A nanobody against a Gallaecimonas STAS domain protein

The starting design was a 126-residue nanobody, modelled with its CDR2 and CDR3 loops against a largely helical face of its target, a STAS domain-containing protein from Gallaecimonas. Nothing here was measured: the structures and the effects on binding are all computational predictions.

The target: MSLDIRWQSPELQLAGTLDRNTVPGLWQRRASFVGLKTLAVNGLDKVDTAGLAVLLDLCERYPEVRVTGASERLKKLAELGDLEDILPIEHS

The starting nanobody: EVQLVESGGGLVQPGGSLRLSCAASGRTDSLAIMAWFRQAPGQEREFVAGIILFPSVTLYADSVRGRFTNSRDNSKNTLYLQMNSLRAEDTAVYYCAAIADGGSFDYGEAEAYDYWGQGTLVTVSS

In silico complex, binder last:
Amino acid sequence: MSLDIRWQSPELQLAGTLDRNTVPGLWQRRASFVGLKTLAVNGLDKVDTAGLAVLLDLCERYPEVRVTGASERLKKLAELGDLEDILPIEHS
Amino acid sequence: EVQLVESGGGLVQPGGSLRLSCAASGRTDSLAIMAWFRQAPGQEREFVAGIILFPSVTLYADSVRGRFTNSRDNSKNTLYLQMNSLRAEDTAVYYCAAIADGGSFDYGEAEAYDYWGQGTLVTVSS
Repeated sequence: MSLDIRWQSPELQLAGTLDRNTVPGLWQRRASFVGLKTLAVNGLDKVDTAGLAVLLDLCERYPEVRVTGASERLKKLAELGDLEDILPIEHS
Repeated sequence: EVQLVESGGGLVQPGGSLRLSCAASGRTDSLAIMAWFRQAPGQEREFVAGIILFPSVTLYADSVRGRFTNSRDNSKNTLYLQMNSLRAEDTAVYYCAAIADGGSFDYGEAEAYDYWGQGTLVTVSS
């Protein structure tokens, strides 16, 4: 299981598995995405609680960011957990 | 098994501060999320603040953001809730709760939590 990270400013694309095993690689780089505006997650097949934590950290760190391609599960989780201000998912 | 014990509740005036502690024991390395909930008389338990333990990210309900701070002391297996600028509507029994690794993502829902403490009463009154 692996995570593919593509940074093409101002877009960060994540694909594959974002879980406790792959999060450390992204976590180590979390401050390197200067100017991040779009966090594209449509390629993520798997996200666990560690994956959620790093997504939330990125959104707090880069307050202009919008999350695109979120699964229905992630959208619902954000809605139920009152994360809409913290995890700014584009709904359109 | 995990045991959670809250402490630090009491009576405080509006605008005051209070720090709650939650001491965790047992298989604490099996936890993914720890959180504080509160319950006022006649109301359901509501999420107050939480922490995703790895890679350690804090979460807050809108009603407490900016006033409450969650933190953790790894050497003591203890979760703290620093409550500042307290208001009468913060009066409640405060509960520490935890979700096991591999469990639910629904950290704002009391039903998602596997472990609960006994509660500590916070009263904000003149």

Numbering runs sequentially along each chain, without an antibody scheme, and residues belong to the binder unless assigned to the target. CDR2 rested on target residues including Trp27, Ala50 and Ala53. In CDR3, Asp101 formed a salt bridge with target Arg20, and Tyr107 hydrogen-bonded to the backbone of target Gly81. This design was our first baseline.

We began with Phe54→Ile + Val57→Ser + Phe105→Ile. Phe54 had touched target Ala50, Val57 target Trp27 and Ala53, and Phe105 a patch including target Val47, Thr49 and Leu77. The predicted verdict was a greatly improved binder, which became the baseline. The pose shifted: Ile105 kept that patch and added target Leu52, Ile52 and Pro55 reached target Leu56, and positions 54 and 57 made only light contact. Smaller side chains may have let the loops settle, though no single edit can take the credit.

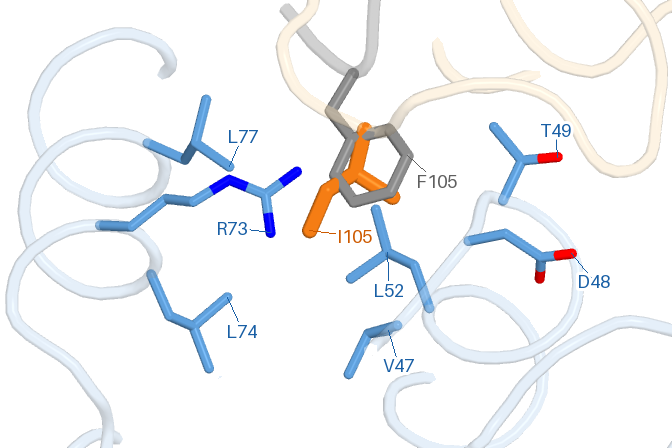
Phe105→Ile among target Val47, Thr49, Leu52 and Leu77, with the old side chain gray, the new one orange and target residues blue. Only one of the repeated predictions is pictured each time, with dashes for its possible hydrogen bonds; only those that persist from model to model count as bonds in the text.

Next came Ile54→Tyr + Ile99→Arg, at residues that grazed target Ala53 and Thr49, respectively. Binding was predicted to be poorer. Tyr54 only brushed the area around target Trp27, Arg99 found no lasting partner, and the pose moved, costing Ile52 and Pro55 their contact with target Leu56. The added bulk may have displaced CDR2.

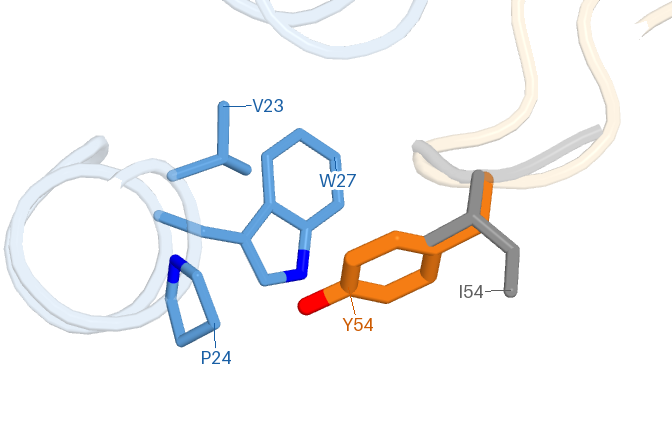
Ile54→Tyr near target Val23, Pro24 and Trp27, with the old binder laid onto the new pose.

Ser104→Asp changed a residue lightly touching target Thr49 and Arg73. In the model, the mutant bound about as before, and the baseline stayed. Asp104 did form a salt bridge with target Arg73, but Asp106 already paired with that arginine, so another acid perhaps added little.

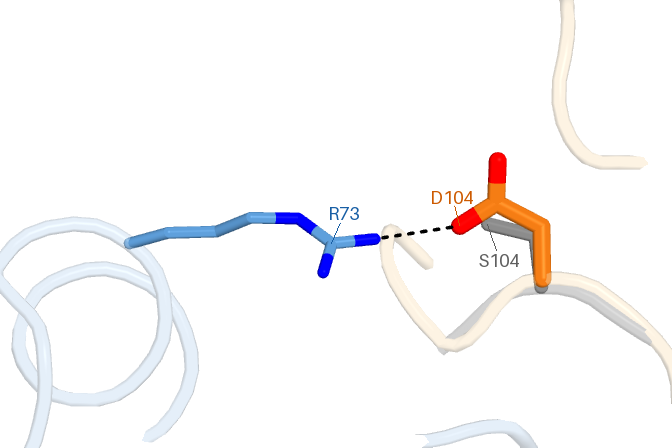
Ser104→Asp beside target Arg73.

In Asp101→Phe + Ser104→Asp + Tyr107→Phe, Asp101 had been skimming target Arg20, Thr49 and Ala50, and Tyr107 hydrogen-bonding to the backbone of target Leu77 and Gly81. The computed outcome was strongly negative. Phe101 met target Ala50 and Asp104 paired with target Arg73, but Asp106 lost that bridge, and Phe107, lacking a hydroxyl, lost the hydrogen bonds. Since Ser104→Asp alone was neutral, suspicion falls on the phenylalanines.

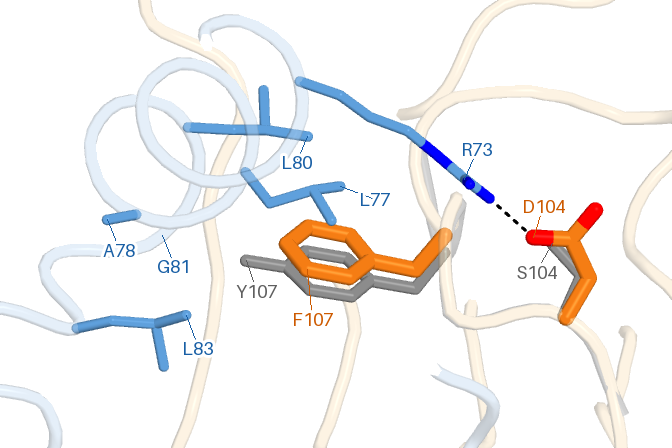
Tyr107→Phe and Ser104→Asp, with target Arg73, Leu77, Gly81 and Leu83.

Gly108→Leu added a side chain where the binder had scarcely reached target Leu80. The prediction was an improved binder, and we carried it forward. Leu108 lay against target Leu77, Leu80 and Gly81, while new backbone hydrogen bonds linked Tyr60 to target Asp82 and Ala100 to target Thr49. Covering a hydrophobic helix surface probably helped.

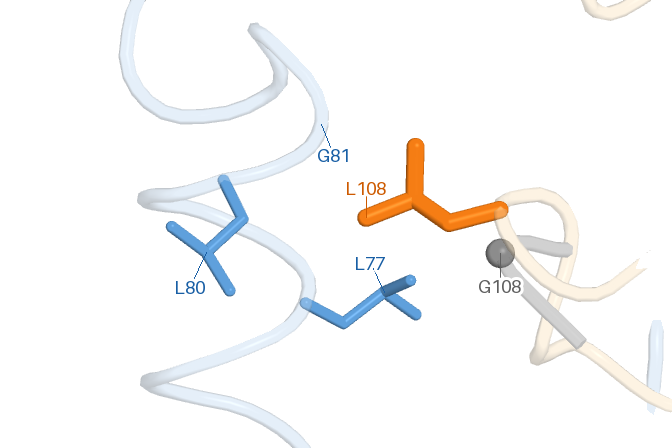
Gly108→Leu against target Leu77, Leu80 and Gly81.

Tyr107→Met replaced the ring that sat on target Leu77 and hydrogen-bonded to target Gly81. Binding was expected to be weaker. Met107 kept only target Leu77, and the recently gained backbone bonds disappeared. As with phenylalanine, a hydrophobic side chain without the hydroxyl seemed insufficient.

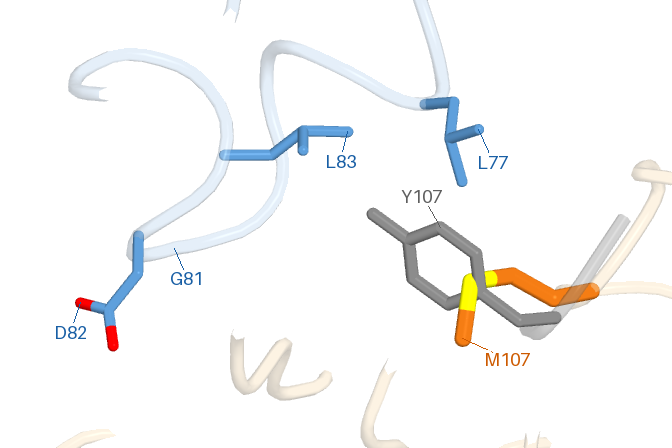
Tyr107→Met near target Leu77, Gly81 and Leu83.

Then came Asp101→Ile + Gly102→His + Leu108→Phe. Asp101 had brushed target Arg20, the Gly102 backbone had bonded to target Thr49, and Leu108 had covered target Leu77, Leu80 and Gly81. The modelled mutant bound much less readily. His102 kept the bond and reached target Arg20, but Ile101 made little contact, Phe108 lost target Gly81, and Leu59 and Tyr60 let go of target Asp82. The blame cannot be apportioned.

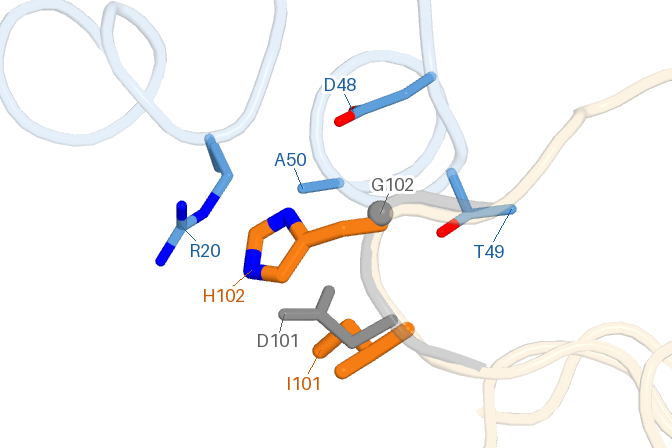
Gly102→His and Asp101→Ile near target Arg20, Asp48, Thr49 and Ala50.

Gly103→Ala added a methyl group where the backbone hydrogen-bonded to target Thr49. The computed effect was sharply negative. Those bonds vanished, Ala103 merely grazed target Val47 and Asp48, and the pose shifted. This close approach probably leaves no room for a side chain, or needs a backbone shape that favors glycine.

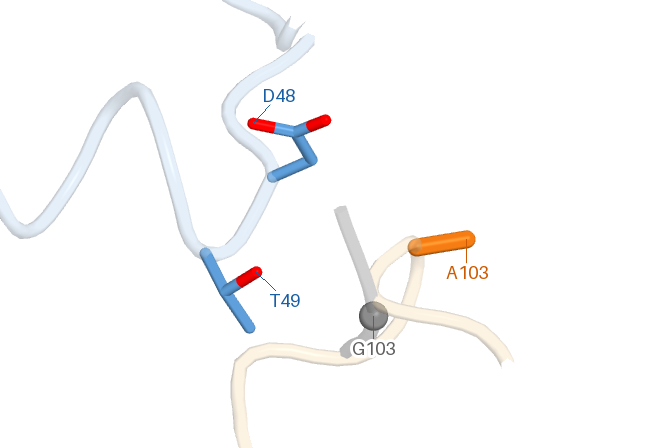
Gly103→Ala beside target Asp48 and Thr49.

Gly102→Ala + Asp106→Ser altered a backbone link to target Thr49 and the salt bridge to target Arg73. The predicted verdict was a badly impaired binder. No reliable pose emerged. Either a constrained loop or the missing charge could be responsible.

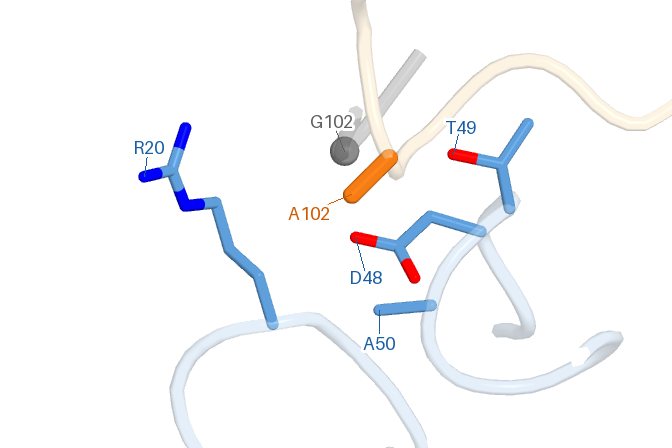
Gly102→Ala near target Arg20, Asp48 and Thr49, with the mutant laid onto the baseline pose.

Gly103→Leu revisited the other glycine bonded to target Thr49. Binding was predicted to be far poorer. The model could not place the binder with confidence, consistent with a position that rejects even a methyl group.

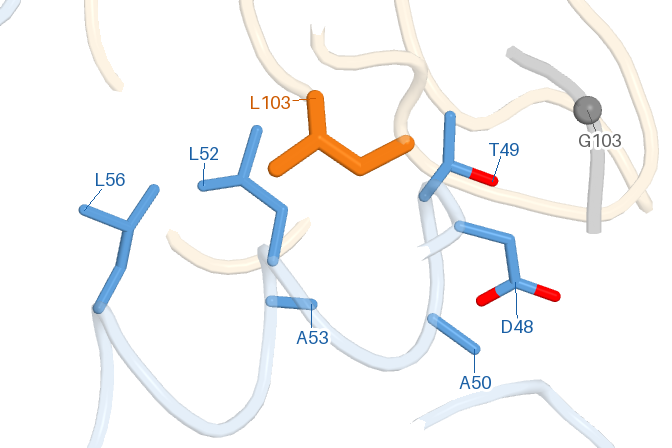
Gly103→Leu near target Thr49, Leu52 and Ala53, with the mutant laid onto the baseline pose.

Ile54→Ser + Asp101→Phe + Ser104→Asp changed light contacts with target Ala53, Arg20 and Arg73, respectively. In the model, this mutant bound less readily. Phe101 again met target Ala50 and Asp104 paired with target Arg73, while Ser54 stayed marginal. The lost contacts of Leu59 and Tyr60 with target Asp82 may have outweighed those gains.

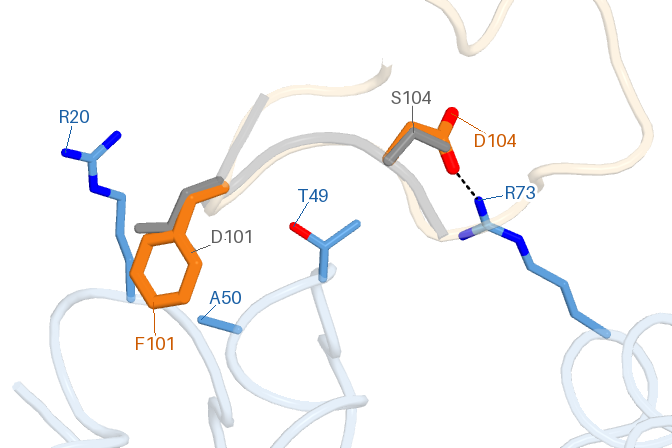
Asp101→Phe and Ser104→Asp, with target Arg20, Ala50 and Arg73.

In Ala32→Asn + Ser57→Asp + Gly102→Leu, Ala32 and Gly102 had both contacted target Thr49, and Ser57 had grazed target Ile86. The computed outcome was heavily negative, with no dependable pose. Crowding around target Thr49 is plausible, although the new charge could also matter.

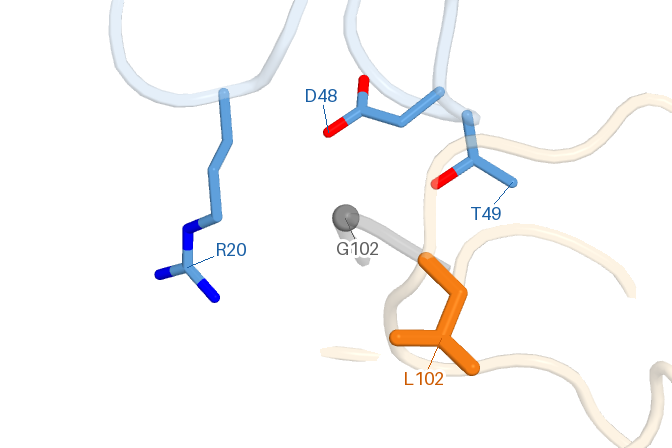
Gly102→Leu near target Arg20, Asp48 and Thr49, with the mutant laid onto the baseline pose.

Ile99→Leu + Ile105→Met changed a slight contact with target Thr49 and the residue nestled among target Val47, Leu52 and Leu77. The prediction was a severely impaired binder, without a trustworthy pose. Both edits kept hydrophobic character, which suggests that shape matters at one position or both.

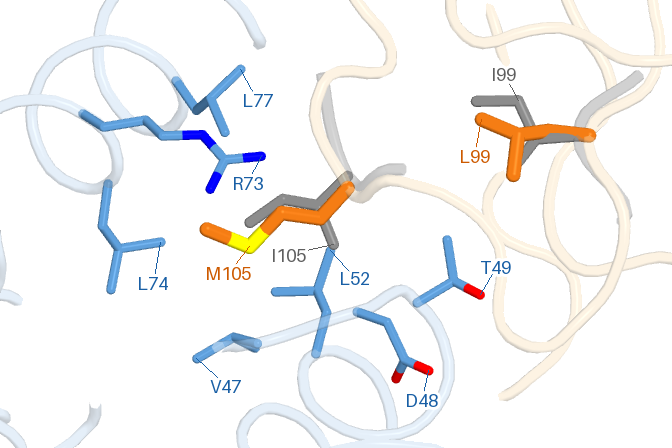
Ile105→Met and Ile99→Leu, with target Val47, Thr49, Leu52 and Leu77.

Ile105→Phe alone restored the original residue to that same patch. Binding was expected to be much weaker, and the model found no convincing placement. Phenylalanine had been accommodated at the start, so the ring seems to conflict with the arrangement the binder had since adopted.

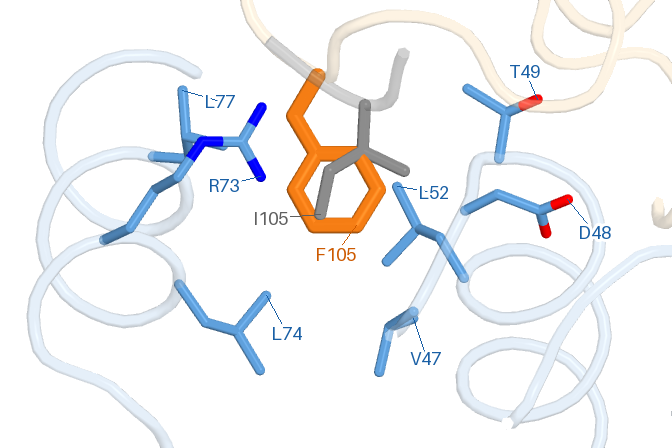
Ile105→Phe among target Val47, Thr49, Leu52 and Leu77.

Gly103→Pro + Ile105→Leu + Leu108→Trp altered the contacts with target Thr49, the Val47 patch and Leu80, respectively. The modelled mutant bound far less readily. It took a different pose, with Pro103 on target Trp27, Ala53 and Val54, Leu105 on target Leu52 and Ala53, and Trp108 without a steady partner. Given the other edits at 103, losing that glycine might have been enough.

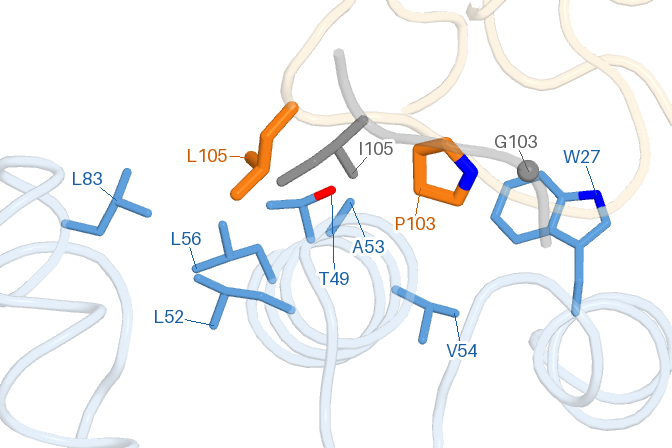
Ile105→Leu and Gly103→Pro near target Trp27, Leu52 and Ala53, with the old binder laid onto the new pose.

Ile105→Arg + Asp106→Gly + Tyr107→Arg replaced the residues holding the target's Val47 patch, Arg73 and Gly81. The computed effect was strongly negative, and no credible pose remained. Positive charges probably suited neither the hydrophobic surface nor nearby target Arg73, whose acidic partner was also gone.

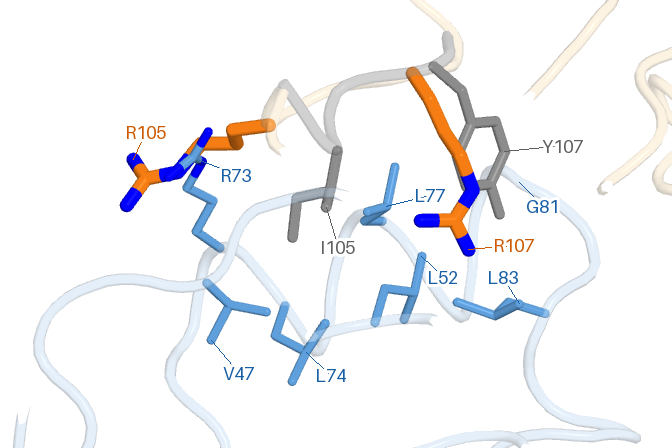
Ile105→Arg and Tyr107→Arg near target Leu52, Arg73, Leu77 and Gly81, with the mutant laid onto the baseline pose.

Ala32→Glu changed a CDR1 residue resting on target Thr49. The predicted verdict was a much worse binder, with no reliable placement. Like asparagine earlier, glutamate is larger and more polar than alanine, and may not fit this close contact.

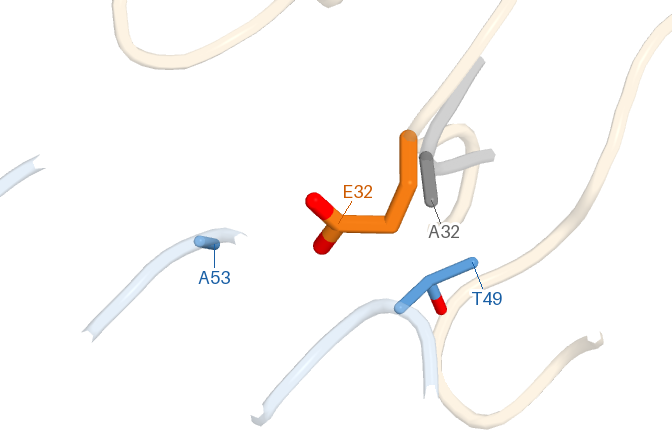
Ala32→Glu near target Thr49 and Ala53.

In Ser56→Gly + Ala100→Leu, Ser56 had lacked a lasting target contact, and the Ala100 backbone had bonded to target Thr49. Binding was predicted to be better, and this became the baseline. Gly56 still had no partner and Leu100 kept the same bond. Elsewhere, Ile33 reached target Thr49 and Ile54 settled on target Trp27 and Ala53, although Leu108 lost target Leu77. The edited residues' own contacts do not explain the gain, which may reflect adjusted loop shapes.

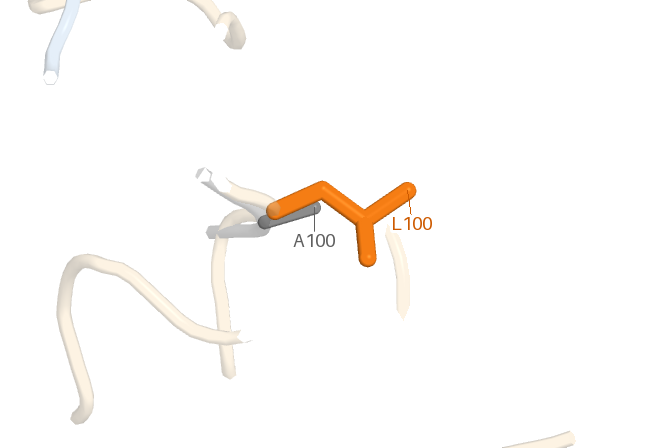
Ala100→Leu, with no target residue close enough to be drawn.

Leu59→Ile + Asp101→Phe changed a residue lying on target Asp82 and Leu83, and one now paired with target Arg20. In the model, the mutant bound much less readily. Ile59 kept its neighbors and added target Gly81, but Phe101 traded the salt bridge for contact with target Ala50, and Ile54 lost target Trp27. The missing bridge is a plausible cause, though no mutant isolated it.

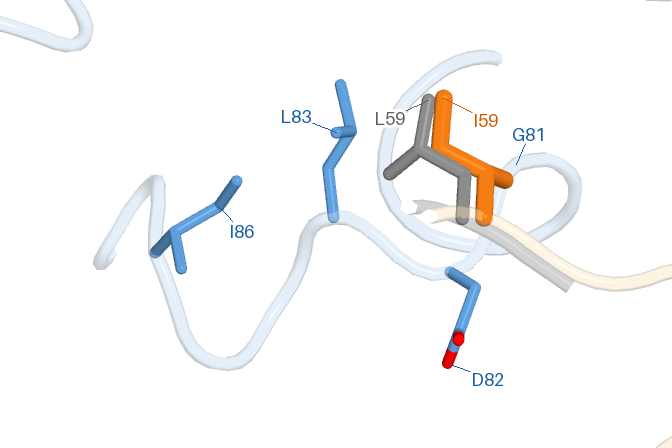
Leu59→Ile beside target Gly81, Asp82, Leu83 and Ile86.

The best design overall therefore carried Phe54→Ile + Ser56→Gly + Val57→Ser + Ala100→Leu + Phe105→Ile + Gly108→Leu. It was predicted to bind far better than the start, with a confidently modelled interface.

Its sequence: EVQLVESGGGLVQPGGSLRLSCAASGRTDSLAIMAWFRQAPGQEREFVAGIILIPGSTLYADSVRGRFTNSRDNSKNTLYLQMNSLRAEDTAVYYCAAILDGGSIDYLEAEAYDYWGQGTLVTVSS

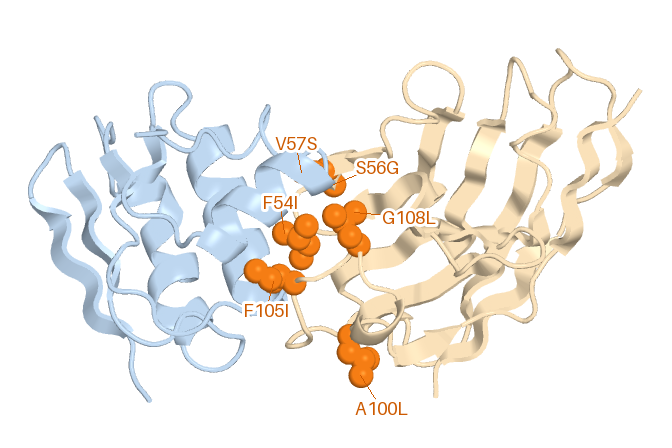
The whole final complex, with the target pale blue, the binder pale orange and side chains that differ from the start as orange spheres.

So what does this target want? The predictions favor a close backbone approach to target Thr49, through binder positions 100, 102 and 103, with glycine at 103, probably glycine at 102, and a small alanine nearby at 32. They favor isoleucine at 105 for the hydrophobic patch of target Val47, Leu52 and Leu77, tyrosine at 107 to hydrogen-bond to target Gly81, and leucine at 108 over target Leu80. In CDR2, the favored design put the nonpolar Ile52, Ile54 and Pro55 against target Leu52, Trp27 and Leu56, with Leu59 on target Leu83.

Around that core, the predictions support keeping Asp101 and Asp106 opposite target Arg20 and Arg73, and Tyr60 and Arg65 against target Asp82, though none was edited alone. A second acid for target Arg73 brought no predicted benefit. They argue against any side chain at 103, a large polar one at 32, a ring or positive charge at 105, and giving up the tyrosine at 107.